Scientist: The surface this nanobody covers on CheD, a probable chemoreceptor glutamine deamidase from a Spirochaetota bacterium, consists mainly of a helix and several nearby loops.

The target is: MIRVFDATIKQPVVILVPGEYFAAENQVLSTIVGSCFVVCLYDSIKKIGGMGHCLLPVLSSLQMKKEDIFNYNINFMEHIIGQMVKLGADRKNFIVKVFGGTGSSYNQKYTTDFISEYCKNENMSLDAIDIGGNYRRKLYFFCDTGKVHRYLVEANDSVSEFIKMEKEFIDKVLTDKVQYGNVILFE

The starting binder is: DVQLVESGGGSVQAGGSLRLSCAASGRTDGILLMAWFRQAPGKEREFVVAIIISTSRTSYADSVKGRFTISVDNAKDTVYLQMNSLKPEDTAVYYCAALVFDLDTGILKDYWGLGTQVTVSS

Computed backbone of the complex, before any changes:
Amino acid sequence: MIRVFDATIKQPVVILVPGEYFAAENQVLSTIVGSCFVVCLYDSIKKIGGMGHCLLPVLSSLQMKKEDIFNYNINFMEHIIGQMVKLGADRKNFIVKVFGGTGSSYNQKYTTDFISEYCKNENMSLDAIDIGGNYRRKLYFFCDTGKVHRYLVEANDSVSEFIKMEKEFIDKVLTDKVQYGNVILFE
Amino acid sequence: DVQLVESGGGSVQAGGSLRLSCAASGRTDGILLMAWFRQAPGKEREFVVAIIISTSRTSYADSVKGRFTISVDNAKDTVYLQMNSLKPEDTAVYYCAALVFDLDTGILKDYWGLGTQVTVSS
Repeated sequence: MIRVFDATIKQPVVILVPGEYFAAENQVLSTIVGSCFVVCLYDSIKKIGGMGHCLLPVLSSLQMKKEDIFNYNINFMEHIIGQMVKLGADRKNFIVKVFGGTGSSYNQKYTTDFISEYCKNENMSLDAIDIGGNYRRKLYFFCDTGKVHRYLVEANDSVSEFIKMEKEFIDKVLTDKVQYGNVILFE
Repeated sequence: DVQLVESGGGSVQAGGSLRLSCAASGRTDGILLMAWFRQAPGKEREFVVAIIISTSRTSYADSVKGRFTISVDNAKDTVYLQMNSLKPEDTAVYYCAALVFDLDTGILKDYWGLGTQVTVSS
């Protein structure tokens, strides 16, 4: 992750790429997302935020065992939460917002079902879902307030690099699962 | 969009061999993996084999291990399924499939061919 001055909002930001997560106080976290999903967690009492890029989409009829994607996504959520708790956050205060999922309604449904079930089981408030469409999203998450500013972005060189990083991250996860034996990649 | 066209199906006696091909065309630069599935009459479609295009790593169904071999051409847009020691239970329509990440939009989607018939007689 990289710390830069963002010319759009005229503030310092921490940029997360696919596969990264970070928890902070009084910082702005930023990323660009395509078909993967970004989760923003906020403790409104302690004023601690956490952002993670990338929850993985479900690969329709070709997908790995849904258990493997599901377990990856749970583990990713728990890593973000773990960093927030180290800063003093309390899970009972968490508000959850989700963004991304460019493309098919199937990926939108999976993400909605996963996040809703996760939040229900963990007694967390699901406050916003902004997923789907045929556009990419640039996000700014203000860890002091829990606000997320979302911009719809057109393709350009920097957006295309983020989209390539999403592909590379998905390919890595698929490759690691093949390495662990006789797992049927798509059942 | 990606299109997949299977070929090489046919009839063979038990113990024989066939080689299936699946050619991908269109926006193939985002293909992550390719796979073969099969469906016998009255049965659900079942996984046969997959290959990760970037690494050539493979995963085989137990029922075909040691008899079937998947490979990919140098251009990484065509996969082959070498089927040896064929059995009557291998009789099915064989479908090629691909998991594709669209590098322009970031959309992740699967694509399927129309299938090719393989018949193995006793």

How do they meet?

Colleague: The binder's CDR1 and CDR2 lie against the target helix running from Ile163 to Thr175. CDR3 touches that helix and the target loops around Ser35, Ser60 and Thr102, while framework residues help cover target Leu62. Numbering is sequential along each chain, without an antibody scheme. All structures and binding outcomes here are computed, not measured.

Scientist: Binder Leu32, in CDR1, rests against target Lys167 and Asp171. What does Leu32 to Ile do?

Colleague: It is predicted to be neutral, so the starting design remains the incumbent. Isoleucine keeps target Lys167 and trades Asp171 for Ile170, while binder Ser54 loses its hydrogen bond to target Asp171. The gains and losses may roughly cancel.

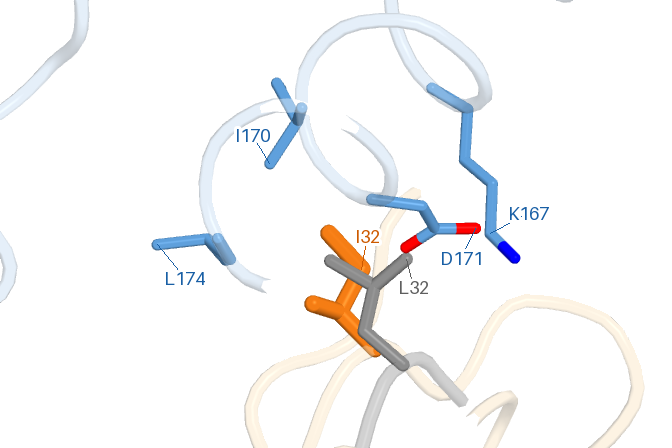
Leu32 to Ile, with the old side chain gray, the new one orange, and target Lys167, Ile170, Asp171 and Leu174 blue. Dashes in these pictures mark polar contacts in a single prediction; a bond that most other predictions lack is treated as absent in the text.

Scientist: In CDR3, Phe101 lies against target Ile163, Glu166, Lys167 and Ile170. How about Phe101 to Tyr?

Colleague: That candidate comes out far ahead in the prediction and becomes the incumbent. The ring keeps those contacts, and tyrosine also touches target Ser35, hydrogen bonding to its backbone and to target Glu166. The added hydroxyl probably suits a site with a nonpolar wall and polar groups at its end.

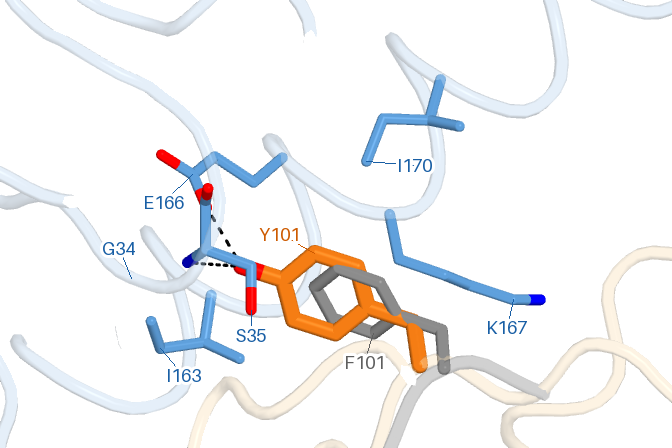
Phe101 to Tyr among target Ser35, Ile163, Glu166, Lys167 and Ile170.

Scientist: Suppose Thr55 to Asn and Ser56 to Gly, in CDR2, accompany Tyr101 to Phe. Thr55 touches target Thr175, Ser56 has no consistent partner, and Tyr101 makes those hydrogen bonds.

Colleague: The combination is predicted to be strongly deleterious. Asn55 still meets target Thr175 and Gly56 stays unengaged, but Phe101 lacks the bonds to target Ser35 and Glu166. Given the previous candidate, losing the hydroxyl is probably explanation enough.

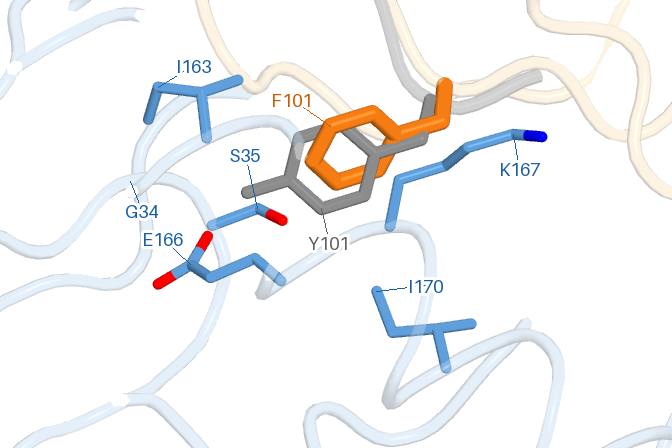
Tyr101 to Phe beside target Ser35, Glu166 and Ile170.

Scientist: And Tyr101 to Leu alone, replacing the ring that spans the target helix and Ser35?

Colleague: It falls far behind in the prediction. Leucine reaches target Ile163, Glu166 and Lys167 but loses Ile170 and the hydrogen bonds. Binder Ser54 also releases target Asp171. Hydrophobicity alone seems a poor replacement for tyrosine's reach and polar tip.

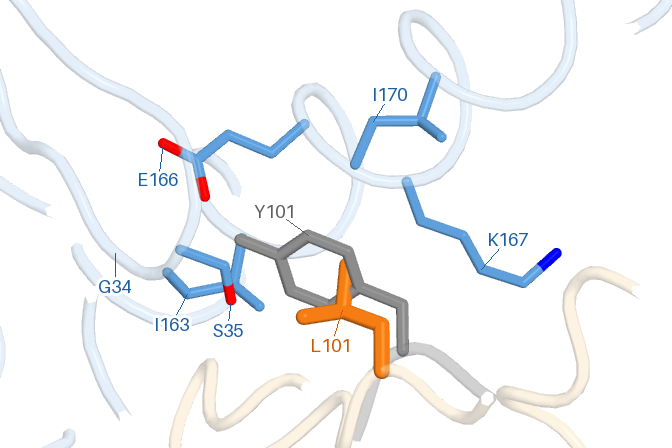
Tyr101 to Leu with target Ser35, Ile163, Glu166 and Lys167.

Scientist: What about Ala35 to Leu in CDR1, with Asp104 to Gln and Ile107 to Leu in CDR3? Ala35 grazes target Leu62, Asp104 grazes target Arg136 and Ala155, and Ile107 covers target Thr102 and Gly103.

Colleague: Together they are predicted to be strongly deleterious. Leu107 keeps the same partners, but binder Leu35 and Gln104 find no lasting ones. The binder shifts, gaining some hydrogen bonds while its Phe37 leaves target Leu62 and its Leu32 and Ser54 leave target Asp171. Extra bulk at binder position 35 might drive this, though no substitution is isolated.

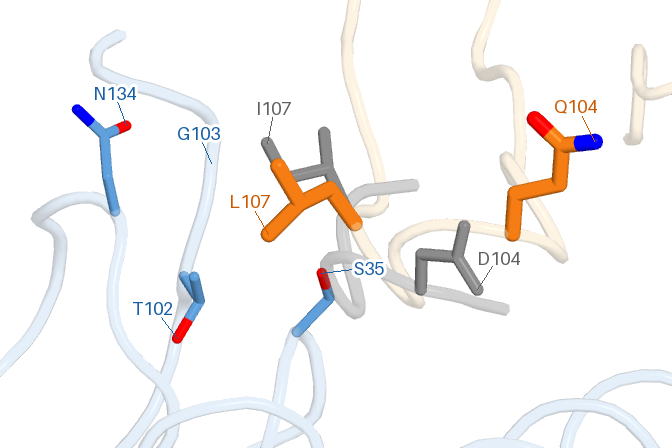
Ile107 to Leu and Asp104 to Gln near target Thr102, Gly103 and Asn134.

Scientist: Binder Ser54 bonds to target Asp171, Thr55 meets target Thr175, and Leu103 leans on target Lys164 and Lys167. What follows from Ser54 to Asp, Thr55 to Ser and Leu103 to Gly?

Colleague: This candidate comes out far behind, with no reliable placement in the prediction. Aspartate would face another negative charge at target Asp171, and glycine would remove packing against the lysines. Either could contribute.

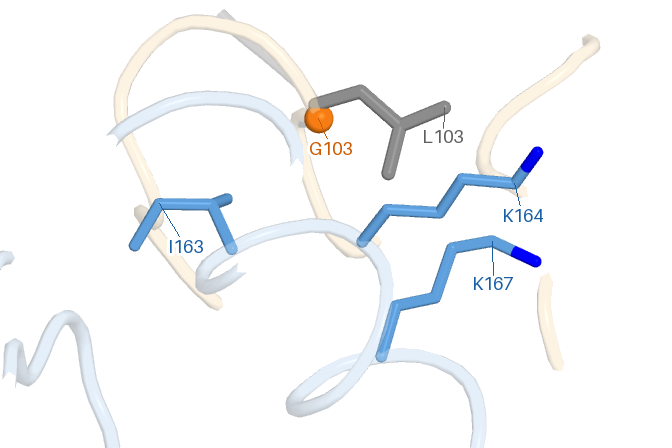
Leu103 to Gly beside target Ile163, Lys164 and Lys167.

Scientist: Take Ile107 to Gly with Lys109 to His, both in CDR3. Ile107 sits on target Thr102 and Gly103, while Lys109 has no regular contact.

Colleague: The pair is predicted to be beneficial and joins Tyr101 in the incumbent. Gly107 only brushes the target, but His109 meets target Gly103, binder Thr105 meets target Asn134, and binder Leu108 pairs its backbone with target Thr102, giving up target Leu59 and a bond to Ser35. Tyr101 switches its backbone partner from target Ser35 to Ile163. Glycine may let CDR3 settle along the target loop, although histidine could share the credit.

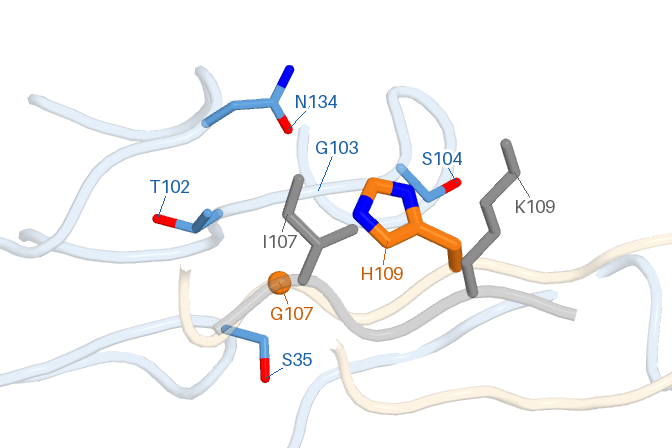
Ile107 to Gly and Lys109 to His with target Ser35, Thr102, Gly103 and Ser104.

Scientist: Now Tyr101 holds the helix, Leu108 touches target Ser35 and pairs with the Thr102 and Ser104 backbone, and His109 touches target Gly103. What of Tyr101 to Thr, Leu108 to Thr and His109 to Gln?

Colleague: The prediction puts that far behind and leaves the binding arrangement uncertain. Shortening two packing side chains plausibly deprives CDR3 of support, but the individual effects cannot be separated.

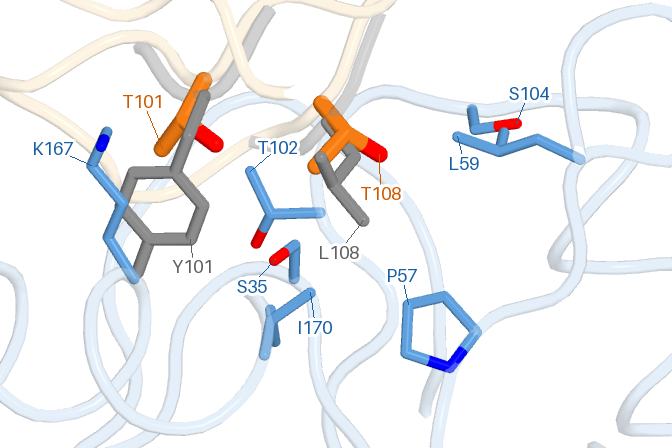
Leu108 to Thr and Tyr101 to Thr near target Ser35, Thr102, Lys167 and Ile170.

Scientist: What if Tyr101 to Phe and Gly107 to Ile restore those starting residues? The tyrosine bonds to target Ile163 and Glu166, and the glycine skims target Ser35, Thr102 and Gly103.

Colleague: That is predicted to be strongly deleterious, and no trustworthy complex emerges. The missing hydroxyl probably matters. Still, this candidate differs from the start only by His109, and the contacts do not explain why its placement is so uncertain.

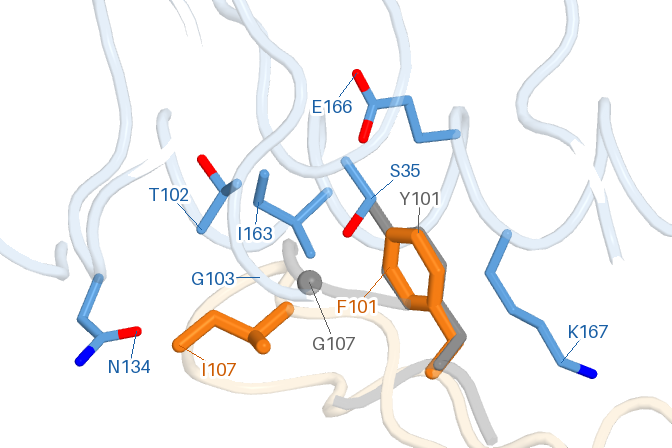
Tyr101 to Phe and Gly107 to Ile with target Ser35, Thr102, Ile163 and Glu166.

Scientist: In CDR2, Arg57 touches target Thr175, Phe186 and Glu187, and Thr58 pairs backbones with that glutamate. In CDR3, Gly106 bonds through its backbone to target Ser35. How do Arg57 to Tyr, Thr58 to Ile and Gly106 to Val fare?

Colleague: They come out far behind in the prediction. Tyr57 keeps only target Thr175, and Ile58 disengages. Val106 gains packing against target Gly34, Thr102, Arg136 and Ile163, but the backbone pairings with target Ser35 and Thr102 disappear. Valine may wedge the loops apart, though the CDR2 losses could matter too.

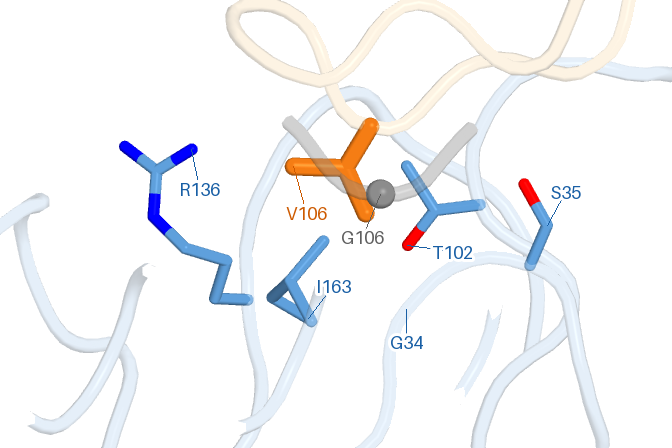
Gly106 to Val among target Gly34, Ser35, Thr102, Arg136 and Ile163.

Scientist: And Leu108 to Tyr by itself, where leucine touches target Ser35 and runs along the Thr102 and Ser104 backbone?

Colleague: It is predicted to be strongly deleterious. Tyrosine reaches target Leu59 and Ile170 and bonds to Asp171, but the backbone pairing is gone, as is binder Ser54's bond to that aspartate. The larger ring apparently gains its contacts by pulling CDR3 out of register.

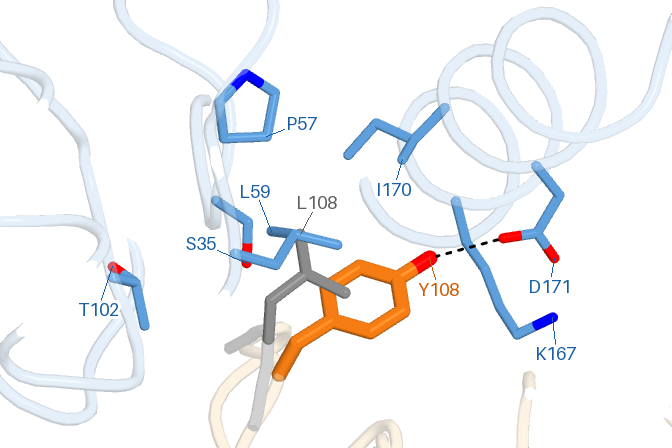
Leu108 to Tyr with target Ser35, Leu59, Ile170 and Asp171.

Scientist: Consider Leu33 to Gln with Tyr101 to Asp. Leu33, in CDR1, touches target Leu62, and Tyr101 lies along the helix, bonded to target Glu166.

Colleague: This pair lands far behind in the prediction, without a dependable docking position. Aspartate would remove the ring and bring negative charge near target Glu166, while glutamine would make a hydrophobic contact polar. Both are plausible costs.

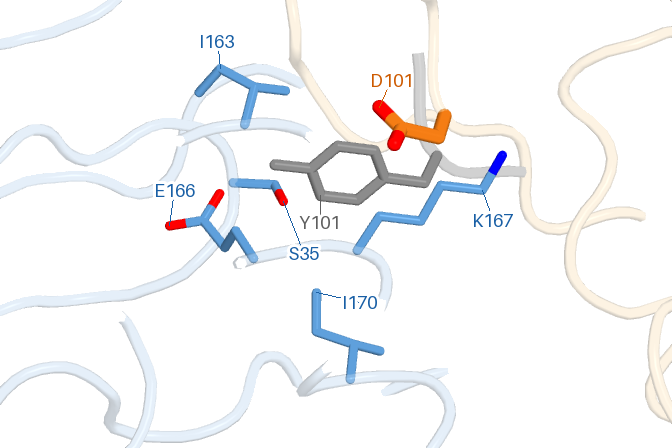
Tyr101 to Asp beside target Ile163, Glu166, Lys167 and Ile170.

Scientist: What about Ala50 to Asp and Thr55 to Asn in CDR2, plus Asp104 to Arg? Ala50 brushes target Phe186, Thr55 rests on target Thr175, and Asp104's backbone bonds to target Arg136.

Colleague: This candidate comes out ahead in the prediction, and all three substitutions enter the incumbent. Asp50 has no stable partner, while Asn55 and Arg104 keep their predecessors' contacts. Elsewhere, binder Ala97 meets target Leu62, and binder Asp110 exchanges its bond to target Ser61 for bonds to Ser60 and Ser105. The benefit may be indirect, since contacts at the substituted positions do not explain it.

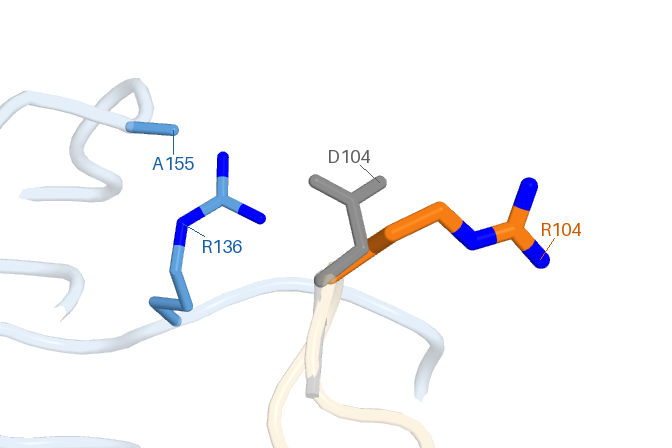
Asp104 to Arg near target Arg136 and Ala155.

Scientist: Binder Asp29, in CDR1, grazes target Lys167. In CDR3, Leu99 touches target Gln63, and Leu108 touches target Ser35 while pairing with the backbone of target Thr102, Ser104 and Ser105. What do Asp29 to Asn, Leu99 to Arg and Leu108 to Lys do?

Colleague: They are predicted to be strongly deleterious, and the binder cannot be placed with confidence. Replacing two interface leucines with charged side chains may carry a desolvation cost that nothing nearby repays.

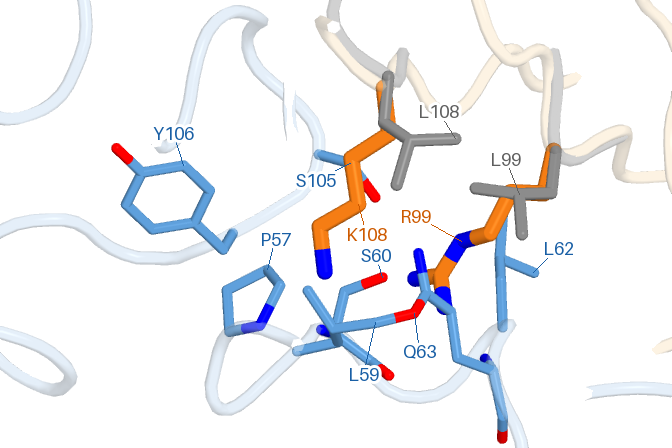
Leu108 to Lys and Leu99 to Arg, overlaid on the earlier design's pose, near target Leu59, Leu62, Gln63 and Ser105.

Scientist: How about Tyr101 to Leu with Gly106 to Leu, changing the ring on the helix and the glycine bonded to target Ser35?

Colleague: In the prediction, that comes out far behind. Leu101 retains only target Lys167. Leu106 keeps the backbone pairing with target Ser35, loses the other bond to it, and adds target Gly34, Arg136, Ile163 and Glu166. That packing seemingly cannot replace the tyrosine.

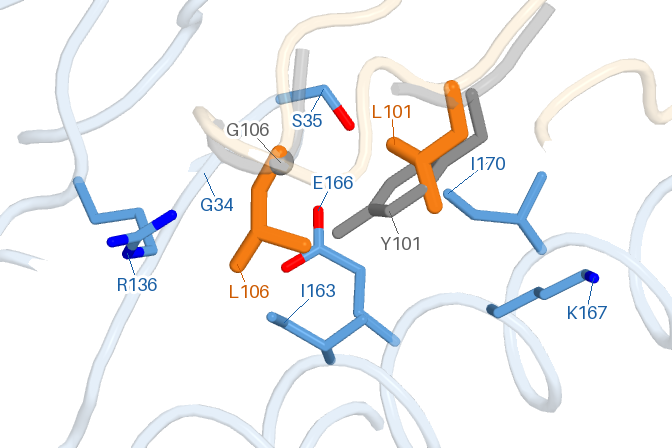
Gly106 to Leu and Tyr101 to Leu among target Ser35, Arg136, Ile163, Glu166 and Lys167.

Scientist: Binder Leu32 now covers target Lys167, Asp171 and Leu174. Suppose Leu32 to Asn accompanies Tyr101 to Ala and Gly106 to His, at those same helix and Ser35 contacts?

Colleague: The set is predicted to be strongly deleterious, with no convincing bound arrangement. Asparagine and alanine probably strip nonpolar cover from the helix, and histidine may crowd the approach to target Ser35.

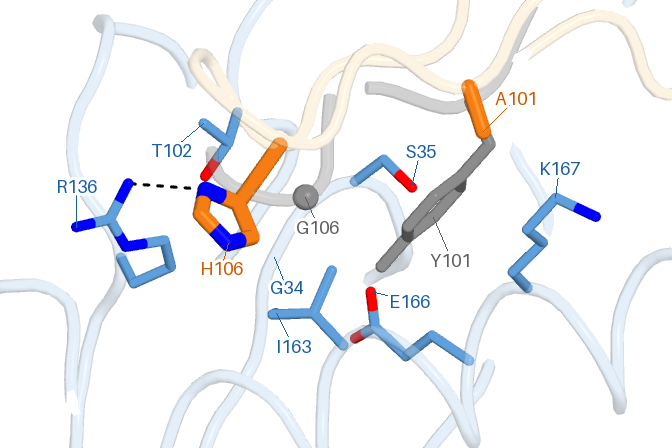
Gly106 to His and Tyr101 to Ala with target Ser35, Arg136, Ile163 and Glu166.

Scientist: And Leu33 to Met, Tyr101 to Ser and Arg104 to Trp? Leu33 now just reaches target Leu62, Tyr101 holds the helix, and Arg104's backbone bonds to target Arg136.

Colleague: This candidate trails far behind in the prediction. Met33 settles against target Leu62 and Trp104 against target Ala155, but Ser101 touches only target Lys167, and binder Thr105 loses target Asn134. Serine's hydroxyl presumably cannot reach tyrosine's partners, though the other substitutions may contribute.

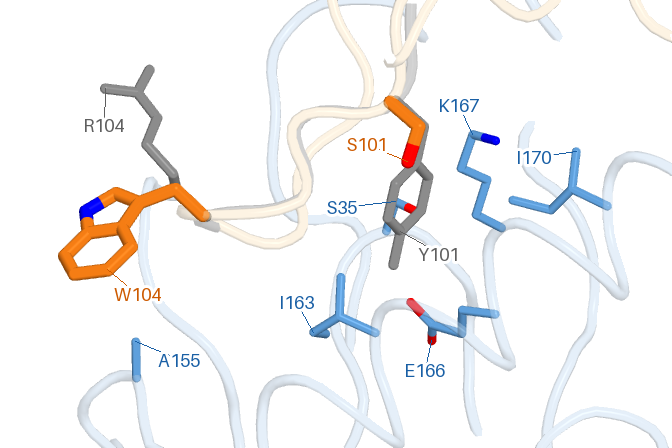
Tyr101 to Ser and Arg104 to Trp near target Ala155, Glu166 and Lys167.

Scientist: Asp110, in CDR3, hydrogen bonds to target Ser60 and Ser105 and touches Leu62. What does Asp110 to Asn do?

Colleague: It is predicted to be deleterious, so the incumbent stays. Asparagine touches target Ser105 and Phe186 without those bonds, and binder Ala97 and Trp112 both leave target Leu62. The carboxylate probably accepts hydrogen bonds from the serines better than an amide does, steadying the neighboring packing.

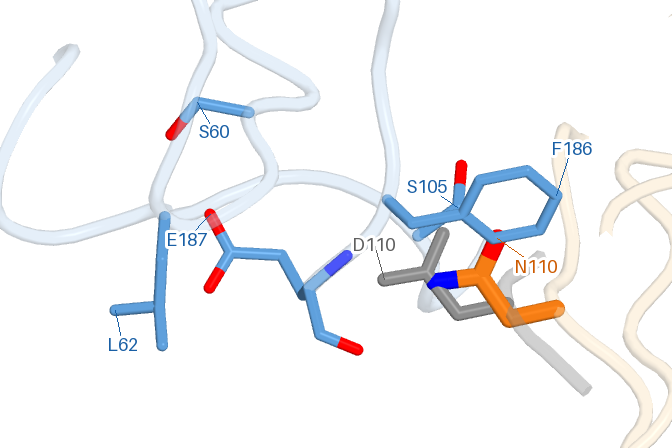
Asp110 to Asn with target Ser60, Leu62, Ser105 and Phe186.

Scientist: Which design is best overall?

Colleague: The incumbent carrying Ala50 to Asp, Thr55 to Asn, Phe101 to Tyr, Asp104 to Arg, Ile107 to Gly and Lys109 to His. It comes out far ahead of the start in the prediction, with a confidently modelled interface.

Its sequence is: DVQLVESGGGSVQAGGSLRLSCAASGRTDGILLMAWFRQAPGKEREFVVDIIISNSRTSYADSVKGRFTISVDNAKDTVYLQMNSLKPEDTAVYYCAALVYDLRTGGLHDYWGLGTQVTVSS

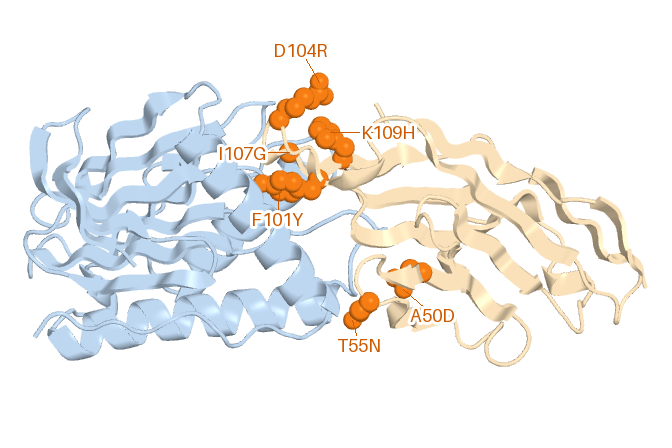
The final complex, with the target pale blue, the binder pale orange, and side chains that differ from the start as orange spheres.

Scientist: So what does this target want from a binder?

Colleague: The predictions most clearly favor tyrosine at binder position 101, with its ring against the helix and its hydroxyl reaching target Glu166 and nearby backbone. They also favor a CDR3 that lies close enough for backbone hydrogen bonding: Gly106 at target Ser35, and Leu108 along the target's Thr102 loop, flanked by Gly107 and His109, which are supported only as a pair. Binder position 110 prefers aspartate to asparagine for bridging target Ser60 and Ser105.

Around that core, the modelled interface uses hydrophobic binder residues, with Leu32 and Ile52 on the helix and Phe37, Ala97 and Trp112 around target Leu62, while binder Ser54 bonds to target Asp171. The predictions argue against replacing Tyr101 or putting a large ring at 108. Less certainly, because those substitutions come in groups, they disfavor bulk at 106, an acid at 54, and positive charge at 99 or 108. Extra side-chain packing tends not to pay here when it costs the backbone's hydrogen bonds.